Scientist: An asparagine sits beside a hydrophobic patch on the helices of our target, a RelE/ParE family toxin from Eubacteriales. The binder is a nanobody.

The target sequence: MYDISFFKDKNGKSPVLEYINKLEEKSSNDKRARVKLDKINKSFQLLREKGTTIGAPIIRNLEKNIYKIRVLDSRFFFLREGNTFVMISHFIKNTQKTPEKEKNIARKRWREFYDNISDK

The starting nanobody: EVQLVESGGGLVQPGGSLRLSCAASGFTRSVNQWAWFRQAPGKEREGVSGIITFGSIAYYADSVKGRFTISSDNAKNTVYLQMNSLRPEDTAVYYCARVDRLRTSPLDPSTYDYWGKGTLVTVSS

Structure prediction before any mutation:
Amino acid sequence: MYDISFFKDKNGKSPVLEYINKLEEKSSNDKRARVKLDKINKSFQLLREKGTTIGAPIIRNLEKNIYKIRVLDSRFFFLREGNTFVMISHFIKNTQKTPEKEKNIARKRWREFYDNISDK
Amino acid sequence: EVQLVESGGGLVQPGGSLRLSCAASGFTRSVNQWAWFRQAPGKEREGVSGIITFGSIAYYADSVKGRFTISSDNAKNTVYLQMNSLRPEDTAVYYCARVDRLRTSPLDPSTYDYWGKGTLVTVSS
């Protein structure tokens, strides 16, 4: 079984956790938000149980140790560090291809994550 | 308004087991985060274990990994700490903590808004 952790930005916030908190706030009055929250919950549980062996089309490798997991119209980038998956970004897909902007955000956070480790 | 009530503390011999429970009263959100902290006499309060109820993602201090298991029951608004292979150094007052959102730093006391009064665990011959 794998561990999940969350990237923390310079303000001490996780972009992924902030999205989930916002989605939960909407779920009391929005059925689509409730369904999406439930599917993300189950997808994270599956990621903990199976890791990246889930494979395409659910999980795809972007580059190096950066992966993407798909849940409905949401995409979550994460990196694999040993037995831990670190959730680093989220976006809503509105085109067939992952926008280059979103890939660059993931690459930046990947770099920030490893810069913090090397300083320690 | 949330109130937290711990139970299950007591005296146990080294190598023994205890199960702590913490029940929340009051209405709370479906996405929440719990933790257990402990404080031994003369020491600072330290994080023991945490759980994010979303994805059932658990965290453990290195000193308790493999011996302690955190779990939750959302229907009962309750968190549990199963403590196995107990050692004298596990002796402390154990506190339940909760926040009704997801935050980073699950073993940091400042993460949590609500606290129980604590339950004493004594591990001694």
């Amino acid at each position: 079984m794998y561990d999940i952790s969350f990237f923390k930005d310079k303000n001490g916030k996780s972009p992924v956790l902030e999205y989930i908190n916002k989605l939960e706030e909407k779920s009391s009055n929005d059925k689509r938000a409730r369904v999406k929250l439930d599917k993300i919950n189950k997808s994270f549980q599956l990621l903990r149980e199976k890791g990246t062996t889930i494979g395409a089309p659910i999980i795809r490798n972007l580059e190096k140790n950066i992966y993407k997991i798909r849940v409905l119209d949401s995409r979550f980038f994460f990196l694999r560090e040993g037995n831990t998956f670190v959730m680093i970004s989220h976006f809503i897909k509105n085109t067939q291809k992952t926008p280059e902007k979103e890939k660059n955000i993931a690459r930046k956070r990947w770099r920030e994550f490893y810069d913090n480790i090397s300083d320690k | 308004e949330v109130q937290l009530v711990e139970s299950g503390g007591g005296l146990v011999q080294p190598g023994g087991s205890l199960r702590l429970s913490c029940a929340a009263s009051g209405f709370t959100r479906s996405v929440n985060q719990w933790a257990w902290f402990r404080q031994a006499p003369g020491k600072e309060r330290e994080g023991v274990s945490g759980i994010i109820t979303f994805g059932s993602i658990a965290y453990y201090a290195d000193s308790v990994k493999g011996r302690f298991t955190i779990s939750s029951d959302n229907a009962k608004n309750t968190v549990y700490l199963q403590m196995n292979s107990l050692r004298p150094e596990d002796t402390a007052v154990y506190y339940c903590a909760r926040v009704d959102r997801l935050r980073t730093s699950p073993l940091d006391p400042s993460t949590y808004d609500y606290w129980g009064k604590g339950t004493l665990v004594t591990v001694s011959s």

Colleague: However plausible, these structures and binding effects are computed, not measured. Numbering runs sequentially along each chain, without an antibody scheme. Each candidate is compared with the parent sequence, the best nanobody so far.

Scientist: Briefly, what do arginine in place of Ser30 and glycine in place of Ser56 do to binding?

Colleague: They are predicted to improve it, and both carry forward. In CDR1, position 30 trades a hydrogen bond to target Glu24 for contact with target Arg34, despite their like charges. In CDR2, position 56 keeps its backbone hydrogen bond to target Arg48. These contacts don't explain the gain.

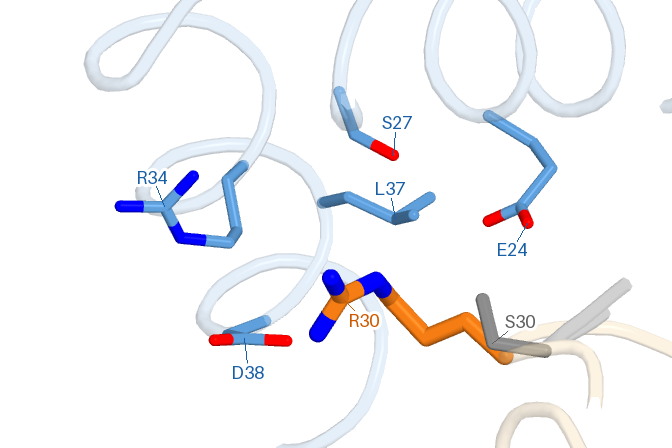
Arginine (orange) in place of Ser30 (gray), near target Glu24, Arg34 and Asp38 (blue). The close-ups each come from a single predicted structure, whose polar contacts are dashed; only those that persist from model to model count as bonds in the text.

Scientist: True or false: leucine in place of Arg101 and methionine in place of Leu102 weaken binding.

Colleague: True, predicted binding is far weaker. In CDR3, methionine preserves the contacts with target Leu17, Ile20 and Asn21, but Leu101 cannot keep the salt bridge to target Glu18. The lost charge may matter, though neither change is isolated.

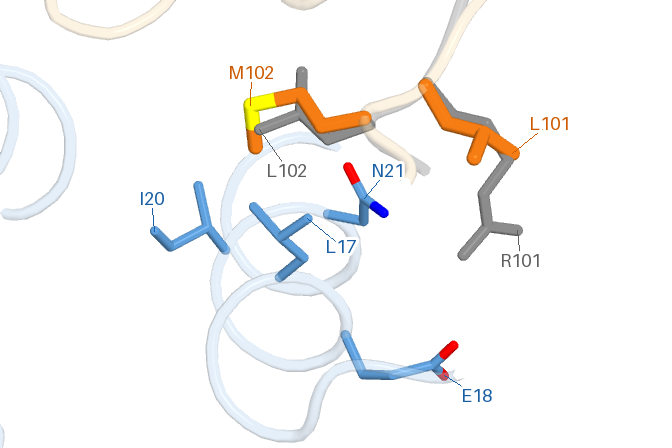
Leucine in place of Arg101 and methionine in place of Leu102, near target Leu17, Glu18 and Asn21.

Scientist: Estimate the effect of serine in place of both Arg30 and Thr104.

Colleague: They are expected to impair binding. Position 30 leaves target Arg34 for Glu24. In CDR3, Ser104 still bonds to the target's Gly12 backbone but, lacking threonine's methyl group, loses touch with target Ser14.

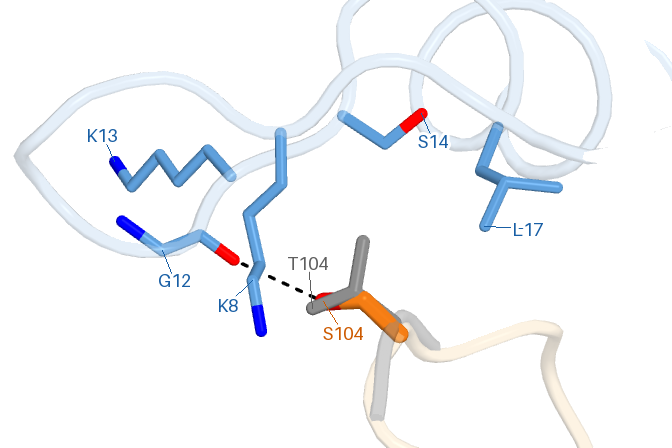
Serine in place of Thr104, near target Lys8, Gly12 and Ser14.

Scientist: Are glutamine in place of Gly55 and glutamate in place of Ser105 likely to strengthen binding?

Colleague: No, modelled binding falls sharply. Glu105 forms a salt bridge with target Lys8, but position 55 loses its backbone hydrogen bonds to target Asn41 and Arg48. Binder Phe54 also leaves target Ile20, Ile40 and Phe44, suggesting that glutamine displaces CDR2.

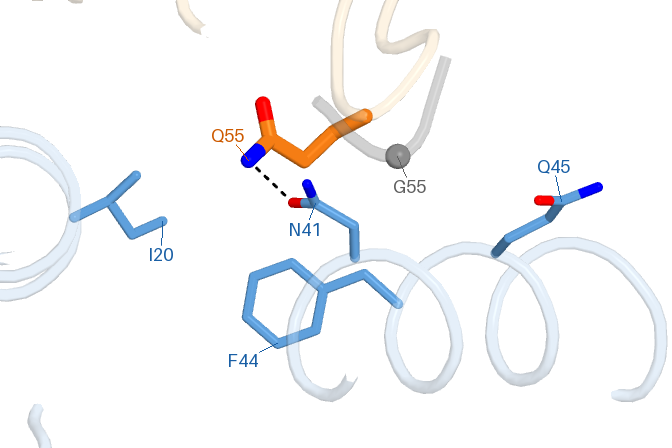
Glutamine in place of Gly55, near target Asn41 and Phe44.

Scientist: Categorise valine in place of Gly55 with alanine in place of Thr104.

Colleague: Affinity-reducing, by prediction. Valine rests against target Asn41 and Phe44, exchanging glycine's backbone bonds for one to target Gln45. Alanine gives up target Gly12 and Ser14. Either change could be responsible.

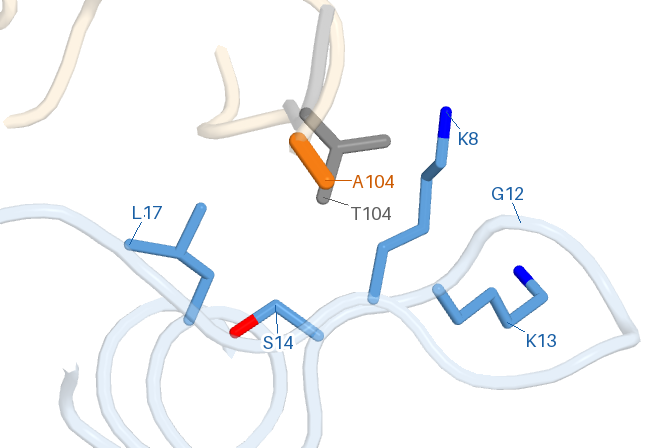
Alanine in place of Thr104, near target Lys8, Gly12 and Ser14.

Scientist: Does aspartate in place of Leu102 favour or disfavour binding?

Colleague: It strongly disfavours predicted binding, and no reliable placement emerges. Leucine lies against target Leu17 and Ile20, where burying a charge is probably costly.

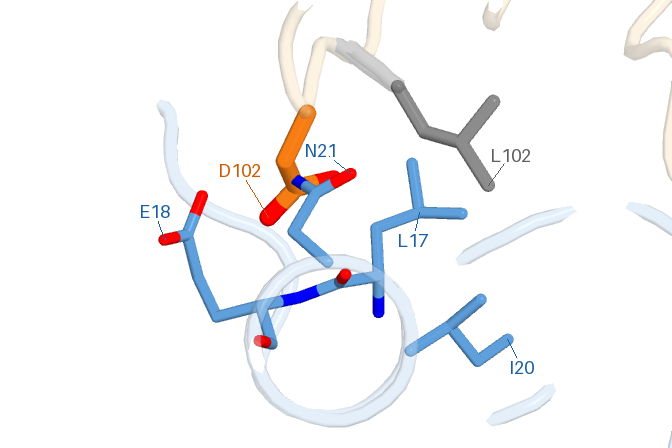
Aspartate in place of Leu102, overlaid on the parent's pose near target Leu17 and Ile20.

Scientist: Briefly, what about asparagine in place of Arg101 and glutamine in place of Thr104?

Colleague: They impair computed binding. Glutamine bonds to the backbone of target Phe6 and Phe7 instead of Gly12. Asparagine still touches target Asn21, but the salt bridge to target Glu18 disappears again, perhaps outweighing the new contacts.

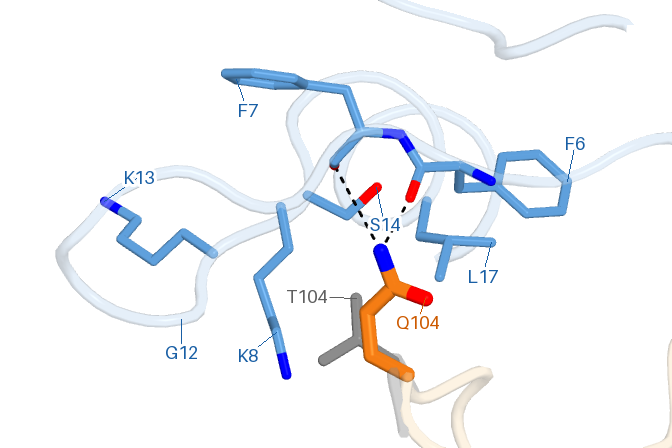
Glutamine in place of Thr104, near target Phe6, Phe7 and Lys8.

Scientist: True or false: proline in place of Arg103 and serine in place of Thr104 weaken binding.

Colleague: True, it is predicted to be much weaker, with no dependable structure for the complex. Arg103 only grazes target Leu17, so proline may act by distorting CDR3, though serine may contribute too.

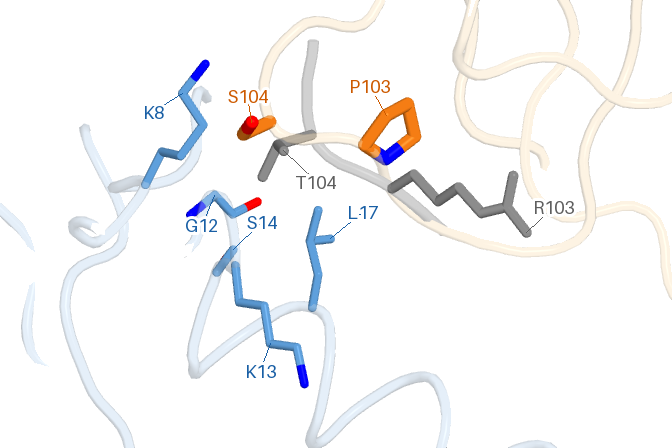
Proline in place of Arg103 and serine in place of Thr104, overlaid on the parent's pose near target Ser14 and Leu17.

Scientist: Estimate the effect of leucine in place of Arg30 and tryptophan in place of Arg101.

Colleague: They are expected to impair binding severely, and the new contacts are uncertain. Both remove positive charge near acidic target residues, including Glu18, which is a possible cause.

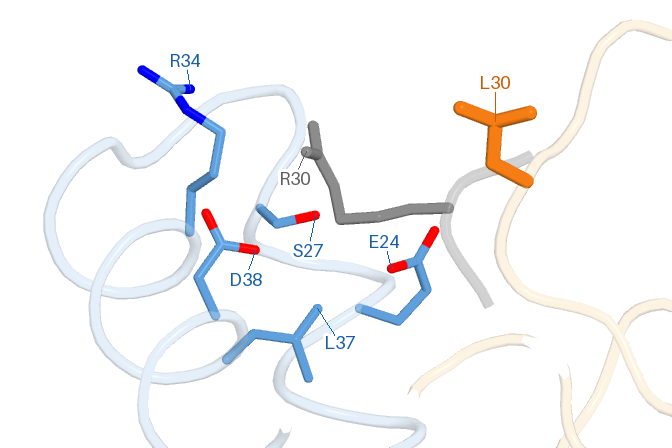
Leucine in place of Arg30, overlaid on the parent's pose near target Glu24, Arg34 and Asp38.

Scientist: Is isoleucine in place of Phe54 likely to strengthen binding?

Colleague: Yes, by prediction, and it joins the parent sequence. Isoleucine keeps target Leu37, Ile40 and Asn41 while releasing Ile20 and Phe44, and binder Ile52 now reaches target Phe6. A smaller hydrophobic side chain may let CDR2 settle better.

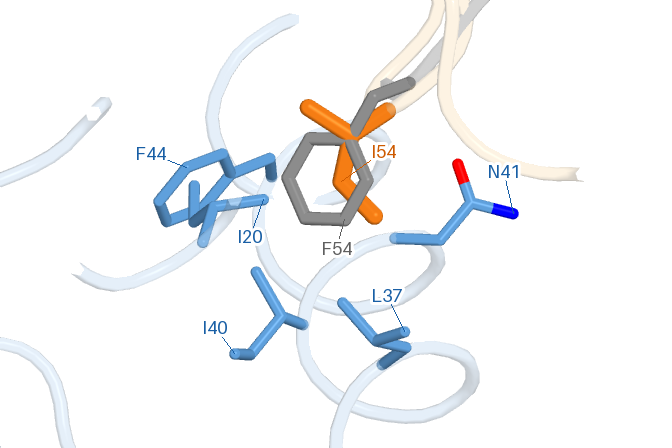
Isoleucine in place of Phe54, near target Leu37, Ile40 and Asn41.

Scientist: Categorise glutamine in place of Gly55, on its own.

Colleague: Strongly affinity-reducing, as modelled. Glutamine contacts target Asn41, Phe44, Gln45 and Arg48, yet binder Gly56 loses its bond to that arginine. The loop probably needs glycine's small size or flexibility to lie against this helix.

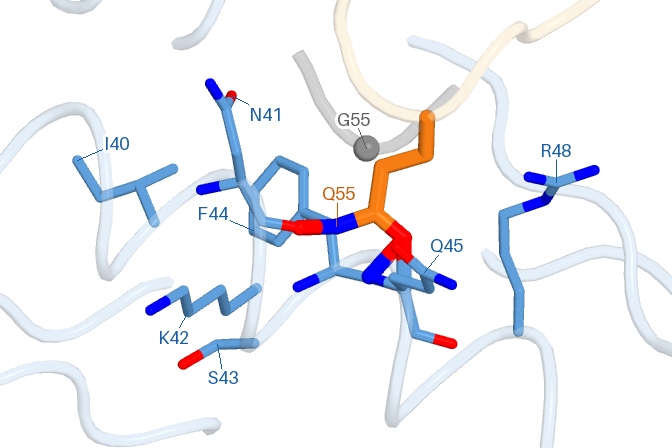
Glutamine in place of Gly55, near target Asn41, Gln45 and Arg48.

Scientist: Do methionine in place of Ile52 and alanine in place of Thr53 favour or disfavour binding?

Colleague: Neither, by prediction, so the parent sequence stays. Methionine extends from target Phe6 to Leu17 without evident benefit, and position 53 only brushes target Asn41 either way.

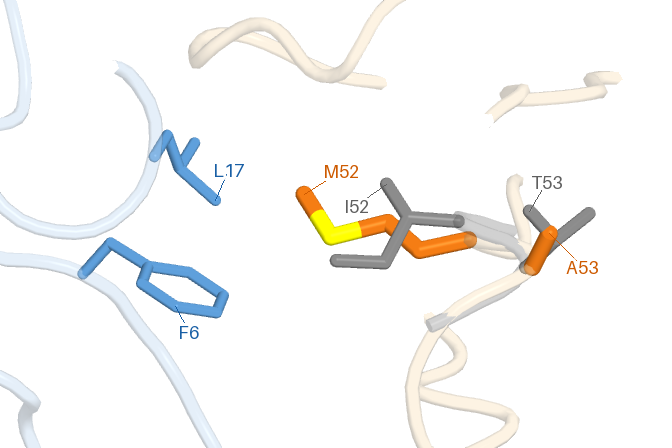
Methionine in place of Ile52 and alanine in place of Thr53, with target Phe6 and Leu17.

Scientist: Briefly, what about tryptophan in place of Val31 and valine in place of Thr104?

Colleague: They improve predicted binding, and both carry forward. Tryptophan keeps target Glu24 and Leu37, adds a backbone bond to that glutamate and reaches target Asn41. Valine, shaped like threonine, holds target Lys8 and Ser14 without the bond to Gly12. Binder Ile52 also gains target Leu17. Neither change can take sole credit.

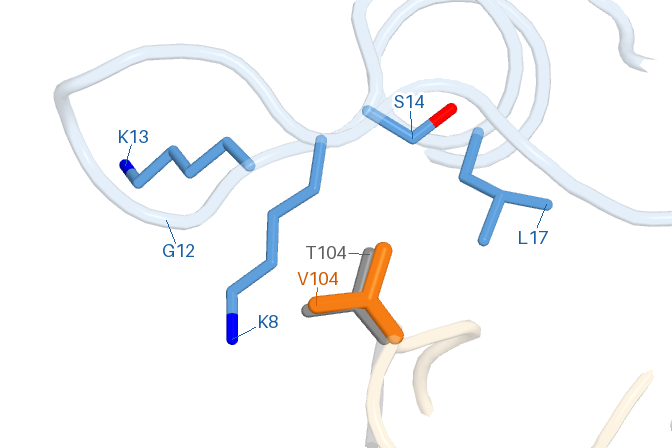
Valine in place of Thr104, near target Lys8, Gly12 and Ser14.

Scientist: True or false: asparagine in place of Ser105 weakens binding.

Colleague: False; computed binding barely shifts, and serine stays. Either polar side chain hydrogen-bonds to target Lys8.

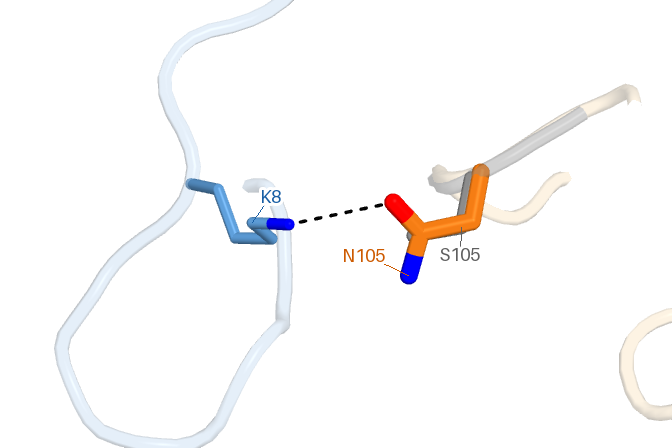
Asparagine in place of Ser105, near target Lys8.

Scientist: Estimate the effect of threonine in place of Ser105.

Colleague: It is expected to maintain binding, and is not kept. The hydrogen bond to target Lys8 disappears, so that bond probably contributes little.

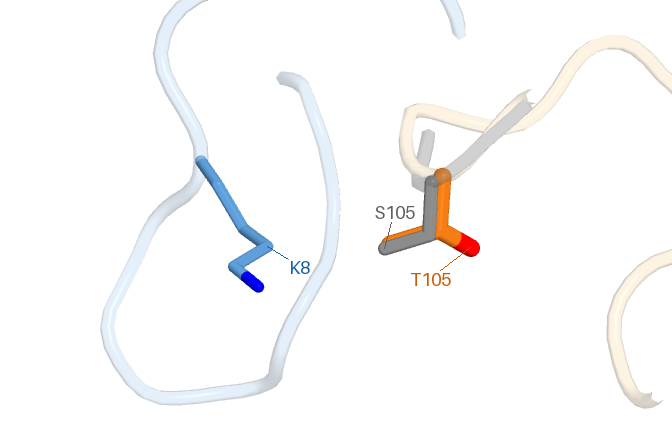
Threonine in place of Ser105, near target Lys8.

Scientist: Are alanine in place of Tyr59 and asparagine in place of Val104 likely to strengthen binding?

Colleague: No, the prediction is neutral, so neither is kept. Alanine loses tyrosine's hydrogen bond to the target's Ile4 backbone, while asparagine bonds to target Ser14 and the Phe6 backbone. The effects may cancel, or both may be small.

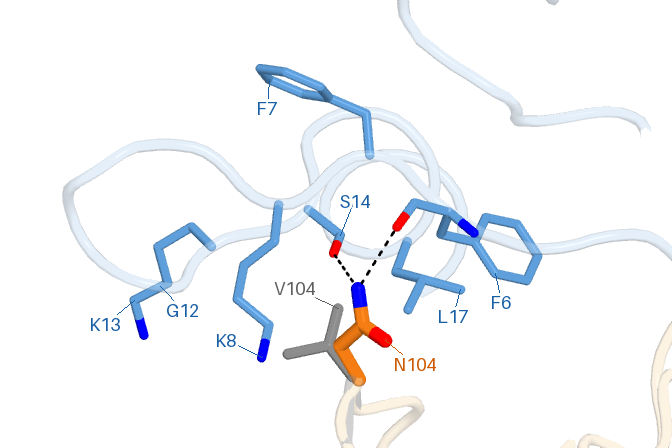
Asparagine in place of Val104, near target Phe6, Lys8 and Ser14.

Scientist: Categorise serine in place of Gly56.

Colleague: Affinity-neutral, as modelled, and glycine stays. The backbone bond to target Arg48 survives. This reversal suggests that Arg30 drives the first candidate's gain, although the surrounding sequence now differs.

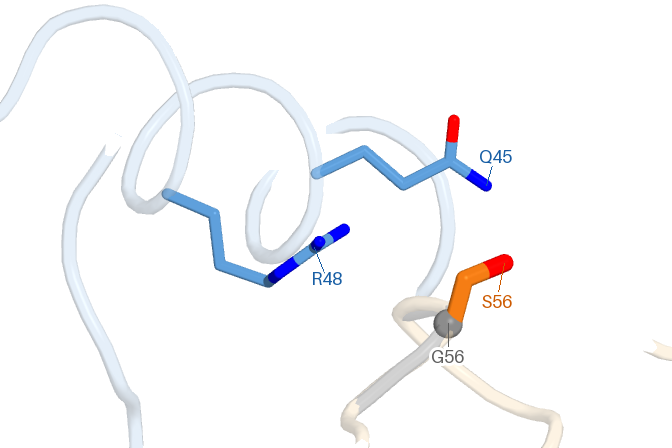
Serine in place of Gly56, near target Gln45 and Arg48.

Scientist: Do isoleucine in place of Gly56 and phenylalanine in place of Leu102 favour or disfavour binding?

Colleague: Neither, by prediction, so they are not adopted. Isoleucine touches target Gln45 and retains the backbone bond to Arg48. Phenylalanine covers target Leu17 and Ile20 as leucine does, suggesting room for a larger hydrophobic group.

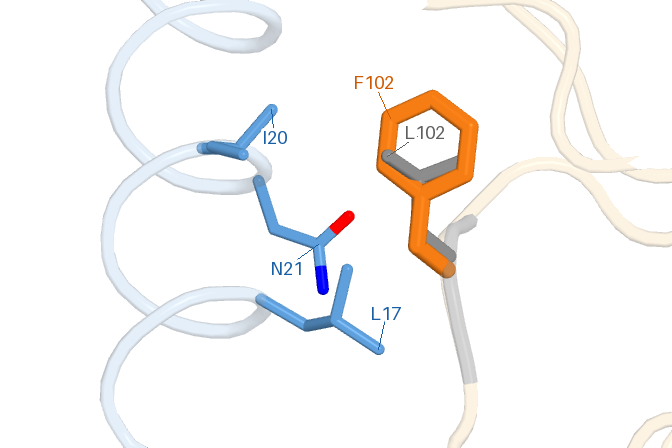
Phenylalanine in place of Leu102, near target Leu17, Ile20 and Asn21.

Scientist: Which design is best overall?

Colleague: The one carrying Arg30, Trp31, Ile54, Gly56 and Val104, predicted to bind far better than the start. In its confidently modelled interface, Arg30 forms a salt bridge with target Asp38, and Ile54 also reaches target Ile20.

Its sequence: EVQLVESGGGLVQPGGSLRLSCAASGFTRRWNQWAWFRQAPGKEREGVSGIITIGGIAYYADSVKGRFTISSDNAKNTVYLQMNSLRPEDTAVYYCARVDRLRVSPLDPSTYDYWGKGTLVTVSS

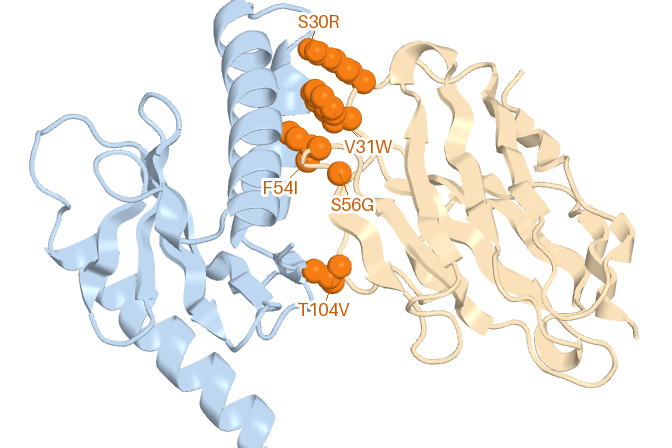
The final complex, with the target pale blue, the binder pale orange and side chains that differ from the start as orange spheres.

Scientist: What does this target want from a binder?

Colleague: The predictions favour hydrophobic side chains against its helices: isoleucine at binder position 54 for target Leu37 and Ile40, and leucine or perhaps phenylalanine at 102 for target Leu17 and Ile20. They favour glycine at 55, its backbone bonded to target Asn41 and Arg48. Paired changes also support arginines at 30 and 101 facing target acids, tryptophan at 31 and valine at 104. Positions 56 and 105 look tolerant. The predictions argue against a side chain at 55, a negative charge at 102 and, less certainly, proline at 103 or losing the charge at 101.